The target is Archease from Methanomicrobiaceae.

Target sequence: MPFSEQEHTADVLMHVCGATEKALFEESARALFSIMFPSSGEGNVSIRFSLTENDKNHMLHEFLSEILFYAEVECVALCRAEVIFTSSGLTAELFGEPFNREKHAGGTEVKGVSLSGMEITRTDEGWCTLVLFDV

Starting binder sequence: SSEVERAFAELFAEFSDNPKAIMLLSWIHRKIRSFLKTGSIFEEEIINIIRKHSERNGLDVDEMISIYLEALAEARRELQ

This is the structural model for those sequences.
Amino acid sequence: MPFSEQEHTADVLMHVCGATEKALFEESARALFSIMFPSSGEGNVSIRFSLTENDKNHMLHEFLSEILFYAEVECVALCRAEVIFTSSGLTAELFGEPFNREKHAGGTEVKGVSLSGMEITRTDEGWCTLVLFDV
Amino acid sequence: SSEVERAFAELFAEFSDNPKAIMLLSWIHRKIRSFLKTGSIFEEEIINIIRKHSERNGLDVDEMISIYLEALAEARRELQ
């Protein structure tokens, strides 16, 4: 079998904590933004979405996956997320600025967020999980 | 890749009056182009996203998934 060089999927594994589950979700988004848009800042862009999911691990996975989708289709560099949990899931607002090639070219494409190893646990540091980003 | 680009040009013309279809097709197109450039694709996540956003936007789920799978198959042939 011949071989060919494929782009190497390099994993970025983050340990993320928040004082509340809301803060954990918002910090997980901030970790993702630090990979995708290390130079981003606040501007006039906001994006809203909702999702339905009752399992907090799957909810976090879907939340981060929705962020990936909207960042790409709206052509925006995001820097912050706000989360409101609902009875059936969450509502999120994402903040940032229009993507600018000169400013944001240093970021890394994130191809996906793994559910593997994602387990939200209450600790002395608050609510924590591992998050594996496929880059 | 002239075959992939031709296919998407035809799809954009076909769905030109449906902004939600155009949005999802543009996203799929970028995923296929990323795969052609890098050789790597997170296939099951892309299918899940296509299903979710097709349902959300009133698009035919099977049709959108078929478009993706056919484009991916063509892209894989081009990388052989």

No laboratory measurements were used: the structures and the effects on binding described here are all computational predictions.

### Step 1: p.Lys31Leu

The first substitution, p.Lys31Leu, was made in helix 2 of the starting design, which served as the first current lead. It came out far behind in the prediction, and the lead was kept. In the lead, the binder's Lys31 formed a salt bridge with the target's Glu72. With Leu31, the modelling settled on no reliable placement of the binder, so new contacts could not be read. A likely reason is that leucine has no charge to offer an acidic partner.

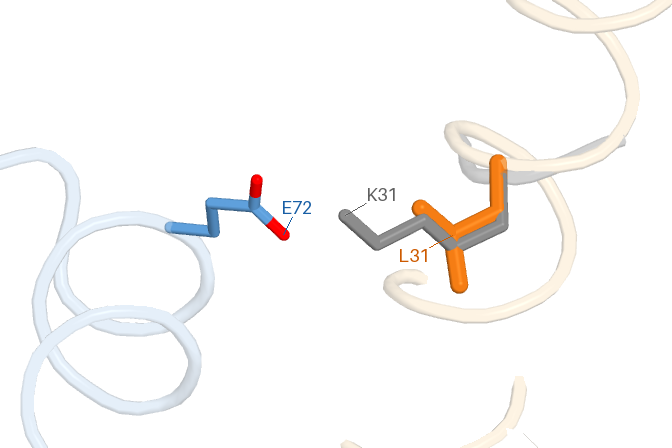
Binder substitution p.Lys31Leu, laid onto the earlier design's pose, with the old side chain in gray, the new one in orange and the target's Glu72 in blue. Dashes in these pictures mark polar contacts in a single prediction; the text follows the consensus of the predictions, so the two can differ.

### Step 2: p.Leu24Tyr

Also in helix 2, p.Leu24Tyr was a much poorer predicted binder than the current lead, which stayed in place. Leu24 had made only marginal contact with the target's Phe69. The tyrosine variant again gave no dependable pose. The added bulk and polarity of tyrosine may not have been accommodated here, but without a trustworthy pose this remains a guess.

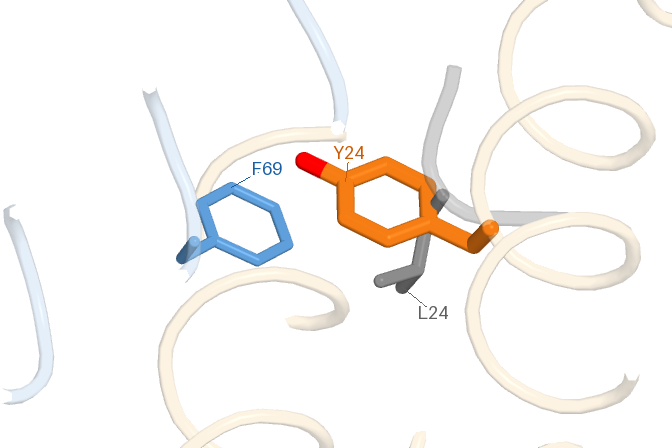
Binder substitution p.Leu24Tyr, shown beside the target's Phe69.

### Step 3: p.Ile49Gln

The substitution p.Ile49Gln, in helix 3, was a better predicted binder than the starting design and became the current lead. Ile49 had packed against the target's Phe69. Gln49 gave up that packing and instead hydrogen-bonded to the backbone of the target's Ser65, while the binder's Phe42 gained packing on Lys111 of the target. The gain probably reflects glutamine's polar side chain, which can satisfy a backbone group that isoleucine cannot.

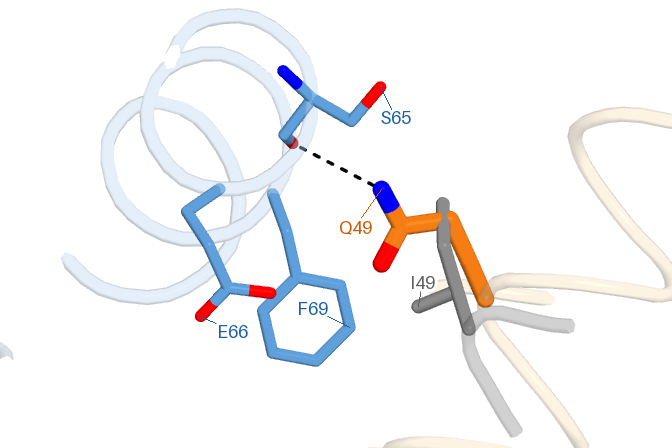
Binder substitution p.Ile49Gln, shown with the target's Ser65, Glu66 and Phe69.

### Step 4: p.Glu10Arg

In helix 1, p.Glu10Arg finished about level with the current lead in the prediction and was not carried forward. Neither Glu10 nor Arg10 held a lasting contact with the target. Even a full reversal of charge changed little, presumably because the position lies outside the interface.

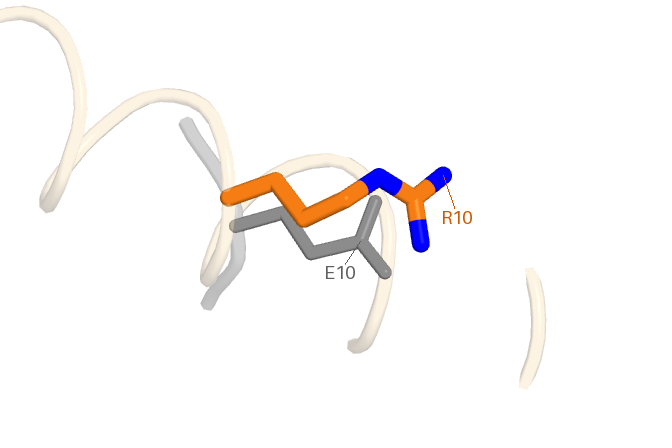
Binder substitution p.Glu10Arg, with no target residue close enough to be drawn.

### Step 5: p.Lys31Asn

Position 31 was revisited with p.Lys31Asn, now in the lead carrying Gln49. The variant fell far behind in the prediction and was dropped. Lys31 had bridged to the target's Glu72; Asn31 made only slight contact with it. The binder's Arg30 picked up a salt bridge to Glu72, yet Leu24 lost its packing on the target's Phe69 and Phe42 lost its packing on Asp134. Asparagine is shorter than lysine and uncharged, which probably explains the lost bridge at position 31. Arg30's new one did not make up the predicted deficit.

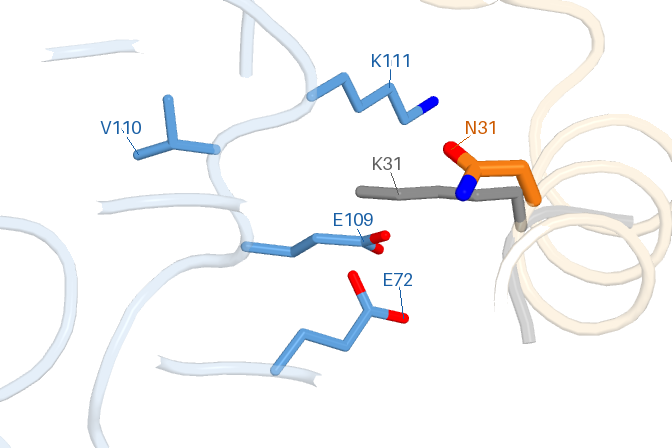
Binder substitution p.Lys31Asn, shown with the target's Glu72, Glu109, Val110 and Lys111.

### Step 6: p.Lys31Met

The next substitution at this position, p.Lys31Met, came out behind the current lead in the prediction, by a plain rather than a large margin, and the lead stood. Met31 kept no stable contact with the target in place of lysine's salt bridge to Glu72. Arg30 of the binder again bridged to Glu72, while the binder's Trp27 lost its hydrogen bond to the same residue. Methionine is long but neutral, so the missing positive charge is the likeliest cause.

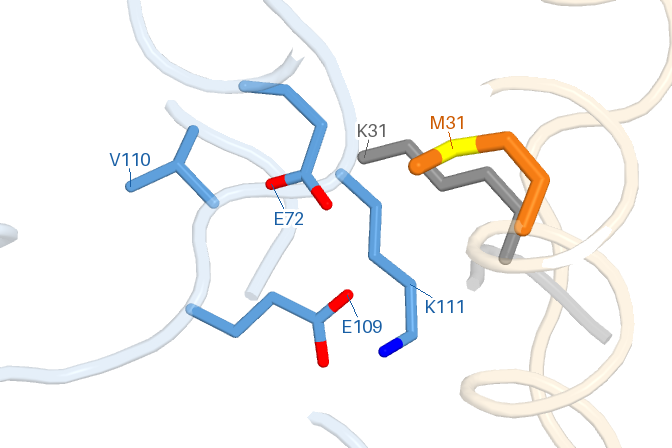
Binder substitution p.Lys31Met, shown with the target's Glu72, Glu109, Val110 and Lys111.

### Step 7: p.Ser34Glu

One turn further along helix 2, p.Ser34Glu was a poorer predicted binder than the current lead and was not retained. Ser34 had hydrogen-bonded to the target's Glu109 and Lys111. Glu34 instead placed a negative charge near the negatively charged Glu109. Gln49 of the binder gained packing on the target's Phe69, but Phe42 lost its contact with Lys111. Repulsion between like charges is the probable reason for the setback.

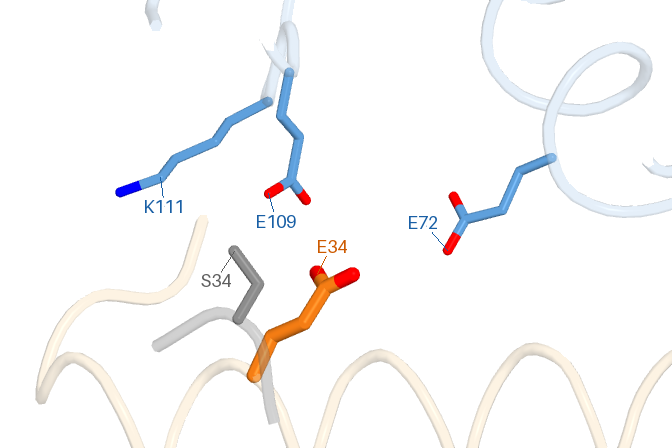
Binder substitution p.Ser34Glu, shown with the target's Glu72, Glu109 and Lys111.

### Step 8: p.Trp27Tyr

In the middle of helix 2, p.Trp27Tyr came out far ahead in the prediction and became the current lead, joining Gln49. Trp27 had packed on the target's Phe69, Glu72 and Val73 and hydrogen-bonded to Glu72. Tyr27 kept all the packing but lost the hydrogen bond. Elsewhere, Gln49 gained packing on Phe69, while the binder's Glu45 and Arg56 lost hydrogen bonds to the target's Ser65 and Tyr70. This tally does not account for so large a gain. Tyrosine's smaller aromatic ring may simply suit the site better.

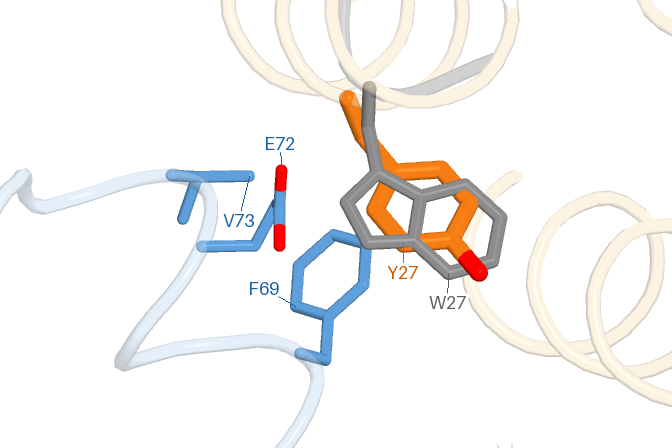
Binder substitution p.Trp27Tyr, shown with the target's Phe69, Glu72 and Val73.

### Step 9: p.His53Tyr

In helix 3, p.His53Tyr was a far poorer predicted binder than the new lead, which was kept. Both His53 and Tyr53 packed on the target's Phe69, so the direct contact survived. Around it, the binder's Arg56 gained a hydrogen bond to the target's Tyr70, but Met23 lost its packing on Phe69 and Glu45 lost its packing on Gly112. Tyrosine is larger than histidine, and it may have disturbed these neighbors.

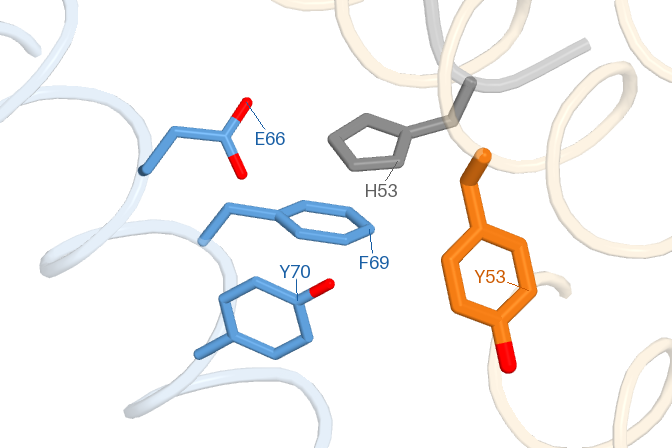
Binder substitution p.His53Tyr, shown with the target's Glu66, Phe69 and Tyr70.

### Step 10: p.Glu45Gln

Near the start of helix 3, p.Glu45Gln came out behind in the prediction, and the current lead remained. Glu45 had packed on the target's Gly112. Gln45 preserved that contact and added a hydrogen bond to the backbone of Val113. Three more hydrogen bonds appeared elsewhere: from the binder's Ser34 to Lys111, His53 to Glu66 and Arg56 to Tyr70 of the target. The contacts therefore do not explain the result. The substitution did remove a negative charge, which may matter here.

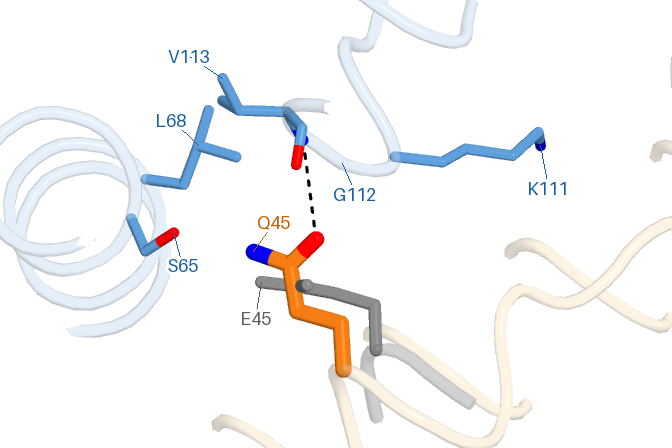
Binder substitution p.Glu45Gln, shown with the target's Ser65, Leu68, Lys111, Gly112 and Val113.

### Step 11: p.Asn48Arg

Also in helix 3, p.Asn48Arg was about equal to the current lead as a predicted binder and was not adopted. Asn48 had no lasting contact with the target. Arg48 formed a salt bridge with the target's Glu62 and a hydrogen bond to Ser65. These additions suit an acidic patch, but they brought no clear predicted benefit, perhaps because the cost of stripping water from charged groups offset them.

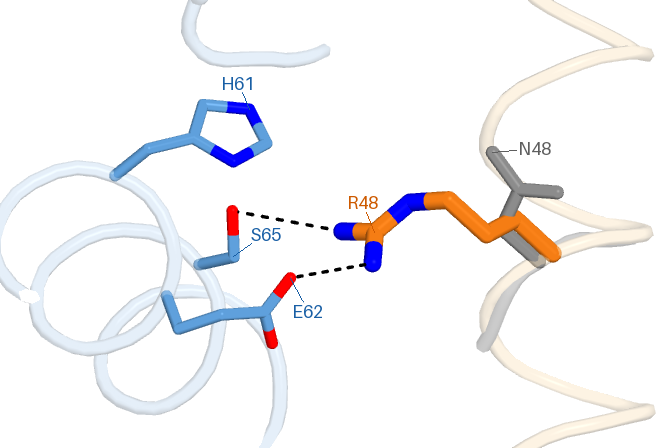
Binder substitution p.Asn48Arg, shown with the target's His61, Glu62 and Ser65.

### Step 12: p.Lys37Arg

Toward the end of helix 2, p.Lys37Arg left the prediction essentially unchanged, and the lead was retained. Lys37 had no stable target contact, and Arg37 only grazed the target's Glu109. Because both side chains are positively charged, a small effect is unsurprising.

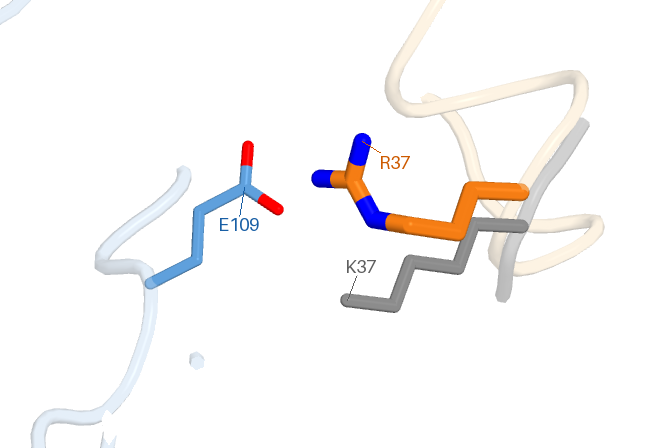
Binder substitution p.Lys37Arg, shown with the target's Glu109.

### Step 13: p.Tyr27His

Position 27 was tested again with p.Tyr27His, which fell far behind the current lead in the prediction and was rejected. Tyr27 had packed on the target's Phe69, Glu72 and Val73. His27 still packed on Phe69 and Val73 but exchanged its packing on Glu72 for a hydrogen bond. The binder's Glu45 and Arg56 gained hydrogen bonds to Ser65 and Tyr70, whereas Leu24 lost packing on Phe69 and Lys31 lost a salt bridge with Glu109. Histidine's smaller, more polar ring probably fills this largely packed site less well.

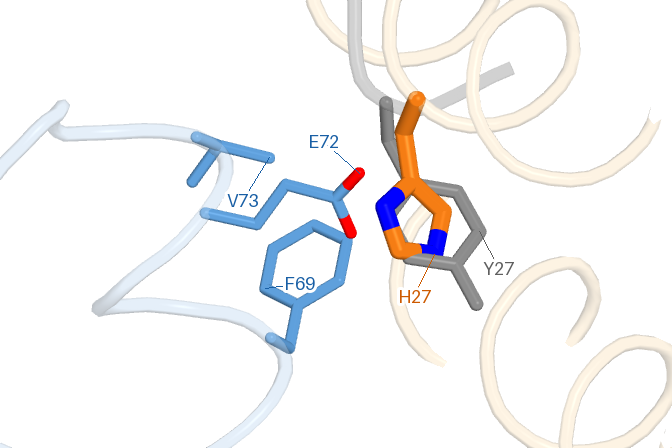
Binder substitution p.Tyr27His, shown with the target's Phe69, Glu72 and Val73.

### Step 14: p.Phe42Tyr

In the loop between helices 2 and 3, p.Phe42Tyr drew about even with the current lead in the prediction and was not carried forward. Phe42 had packed on the target's Lys111, Gly112 and Asp134. Tyr42 retained all three contacts and added a hydrogen bond to Asp134. The shared aromatic ring probably does most of the work, with little predicted return from the extra hydroxyl.

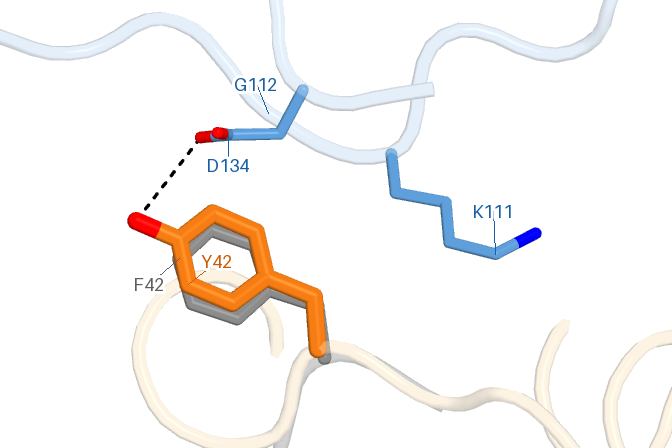
Binder substitution p.Phe42Tyr, shown with the target's Lys111, Gly112 and Asp134.

### Step 15: p.Tyr27Arg

A further substitution at position 27, p.Tyr27Arg, was a far poorer predicted binder, so Tyr27 stayed in the lead. In place of tyrosine's packing on the target's Phe69, Glu72 and Val73, the arginine variant yielded no pose that could be relied on. Arginine could in principle pair with Glu72, but it lacks an aromatic ring, which is the likelier problem.

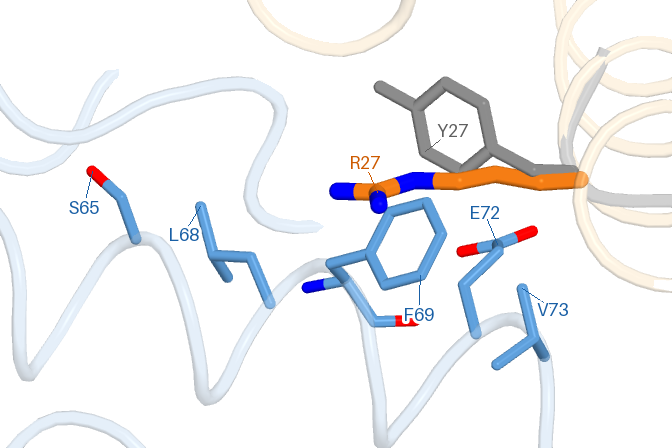
Binder substitution p.Tyr27Arg, laid onto the earlier design's pose, with the target's Ser65, Leu68, Phe69, Glu72 and Val73.

### Step 16: p.Gln49Gly

At position 49, p.Gln49Gly came out far behind the current lead in the prediction and was discarded. Gln49 had hydrogen-bonded to the backbone of the target's Ser65 and packed on Phe69; Gly49 scarcely met Phe69. The whole pose moved. Met23 of the binder shifted its packing from Phe69 to Glu74, Arg30 lost its packing on Glu72, and Thr38 and the backbone of Ser40 formed hydrogen bonds to Lys111. Glycine has no side chain to replace glutamine's contacts, a plausible cause of the shift.

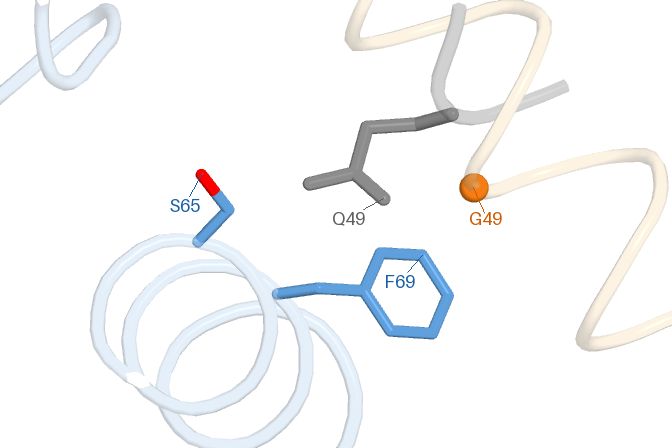
Binder substitution p.Gln49Gly, shown with the target's Ser65 and Phe69.

### Step 17: p.Arg30Leu

In helix 2, p.Arg30Leu was neither a clearly better nor a clearly poorer predicted binder, and the lead did not change. Arg30 and Leu30 both packed on the target's Glu72. Since the neutral side chain kept this contact, the positive charge at position 30 appears dispensable in this setting.

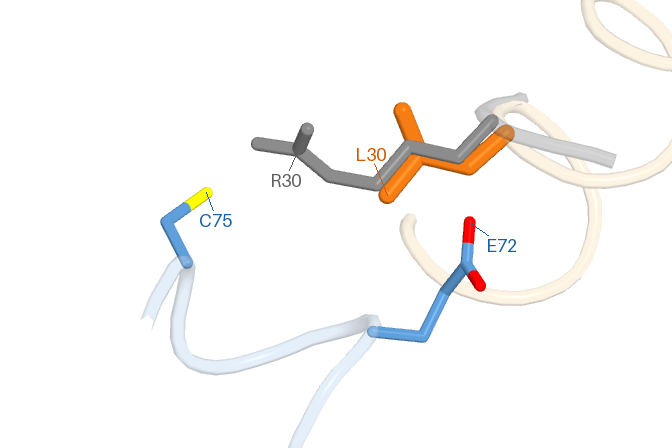
Binder substitution p.Arg30Leu, shown with the target's Glu72 and Cys75.

### Step 18: p.His53Val

Helix 3 was altered once more with p.His53Val, a far poorer predicted binder than the current lead, which was kept. Val53 still packed on the target's Phe69, as His53 had, but the pose shifted. The binder's Leu24 lost its packing on Phe69, and both Tyr27 and Arg30 lost theirs on Glu72. Valine is smaller and lacks histidine's polar ring, so it may not support the same arrangement.

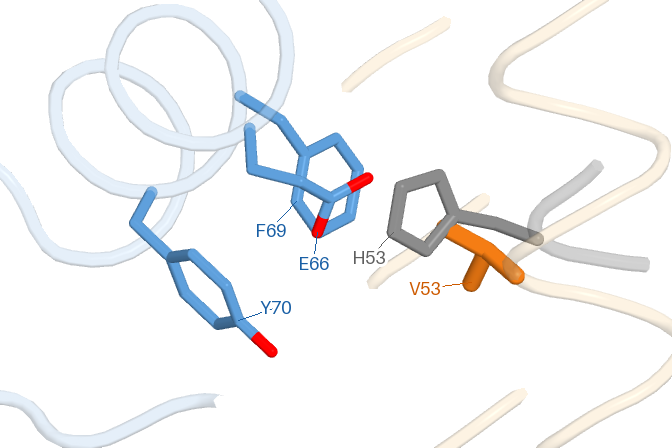
Binder substitution p.His53Val, shown with the target's Glu66, Phe69 and Tyr70.

### The overall best

The best predicted binder was the lead established in step 8: the starting design with p.Trp27Tyr/p.Ile49Gln. It came out far ahead of the starting design in the prediction.

Final binder sequence: SSEVERAFAELFAEFSDNPKAIMLLSYIHRKIRSFLKTGSIFEEEIINQIRKHSERNGLDVDEMISIYLEALAEARRELQ

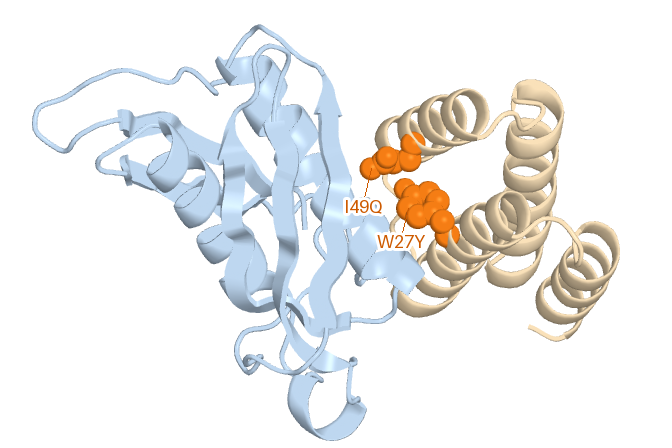
The whole final complex, with the target in pale blue, the binder in pale orange and the substituted side chains at positions 27 and 49 as orange spheres.

### What this target wants from a binder

The predictions favor a binder that covers the target's Phe69 and Val73 while answering the acidic residues around them. Position 27 is central. Tyrosine was preferred to tryptophan, histidine and arginine there, and a hydrogen bond to Glu72 was no guarantee of success, since both tryptophan and histidine made one.

Position 31 calls for lysine, whose positive charge meets Glu72 and, in the final design, Glu109. Leucine, asparagine and methionine all fared worse. Position 49 favors glutamine, which reaches the backbone of Ser65 and also packs on Phe69; isoleucine was less favorable and glycine much less so. Histidine is the best choice tried at position 53, although the larger tyrosine and the smaller valine both kept its direct contact with Phe69. That contact alone is therefore a poor guide.

At position 34, small, polar serine is preferred to glutamate, which brings a negative charge close to Glu109. Glutamate is favored over glutamine at position 45, for reasons the contacts leave open. Leucine at position 24 is safer than tyrosine. An aromatic residue suits position 42, where phenylalanine and tyrosine performed alike.

Position 30 tolerates either arginine or leucine. Positions 10, 37 and 48 also accepted the changes tried, with little predicted effect. Met23, Lys52 and Arg56 contact the target in the final model but were never varied, so their importance is untested.

The main things to avoid are losing the positive charge at position 31, adding negative charge beside Glu109, and removing the side chain at position 49. Extra hydrogen bonds or salt bridges at the edge should not be assumed to help: several appeared in these steps without any predicted gain.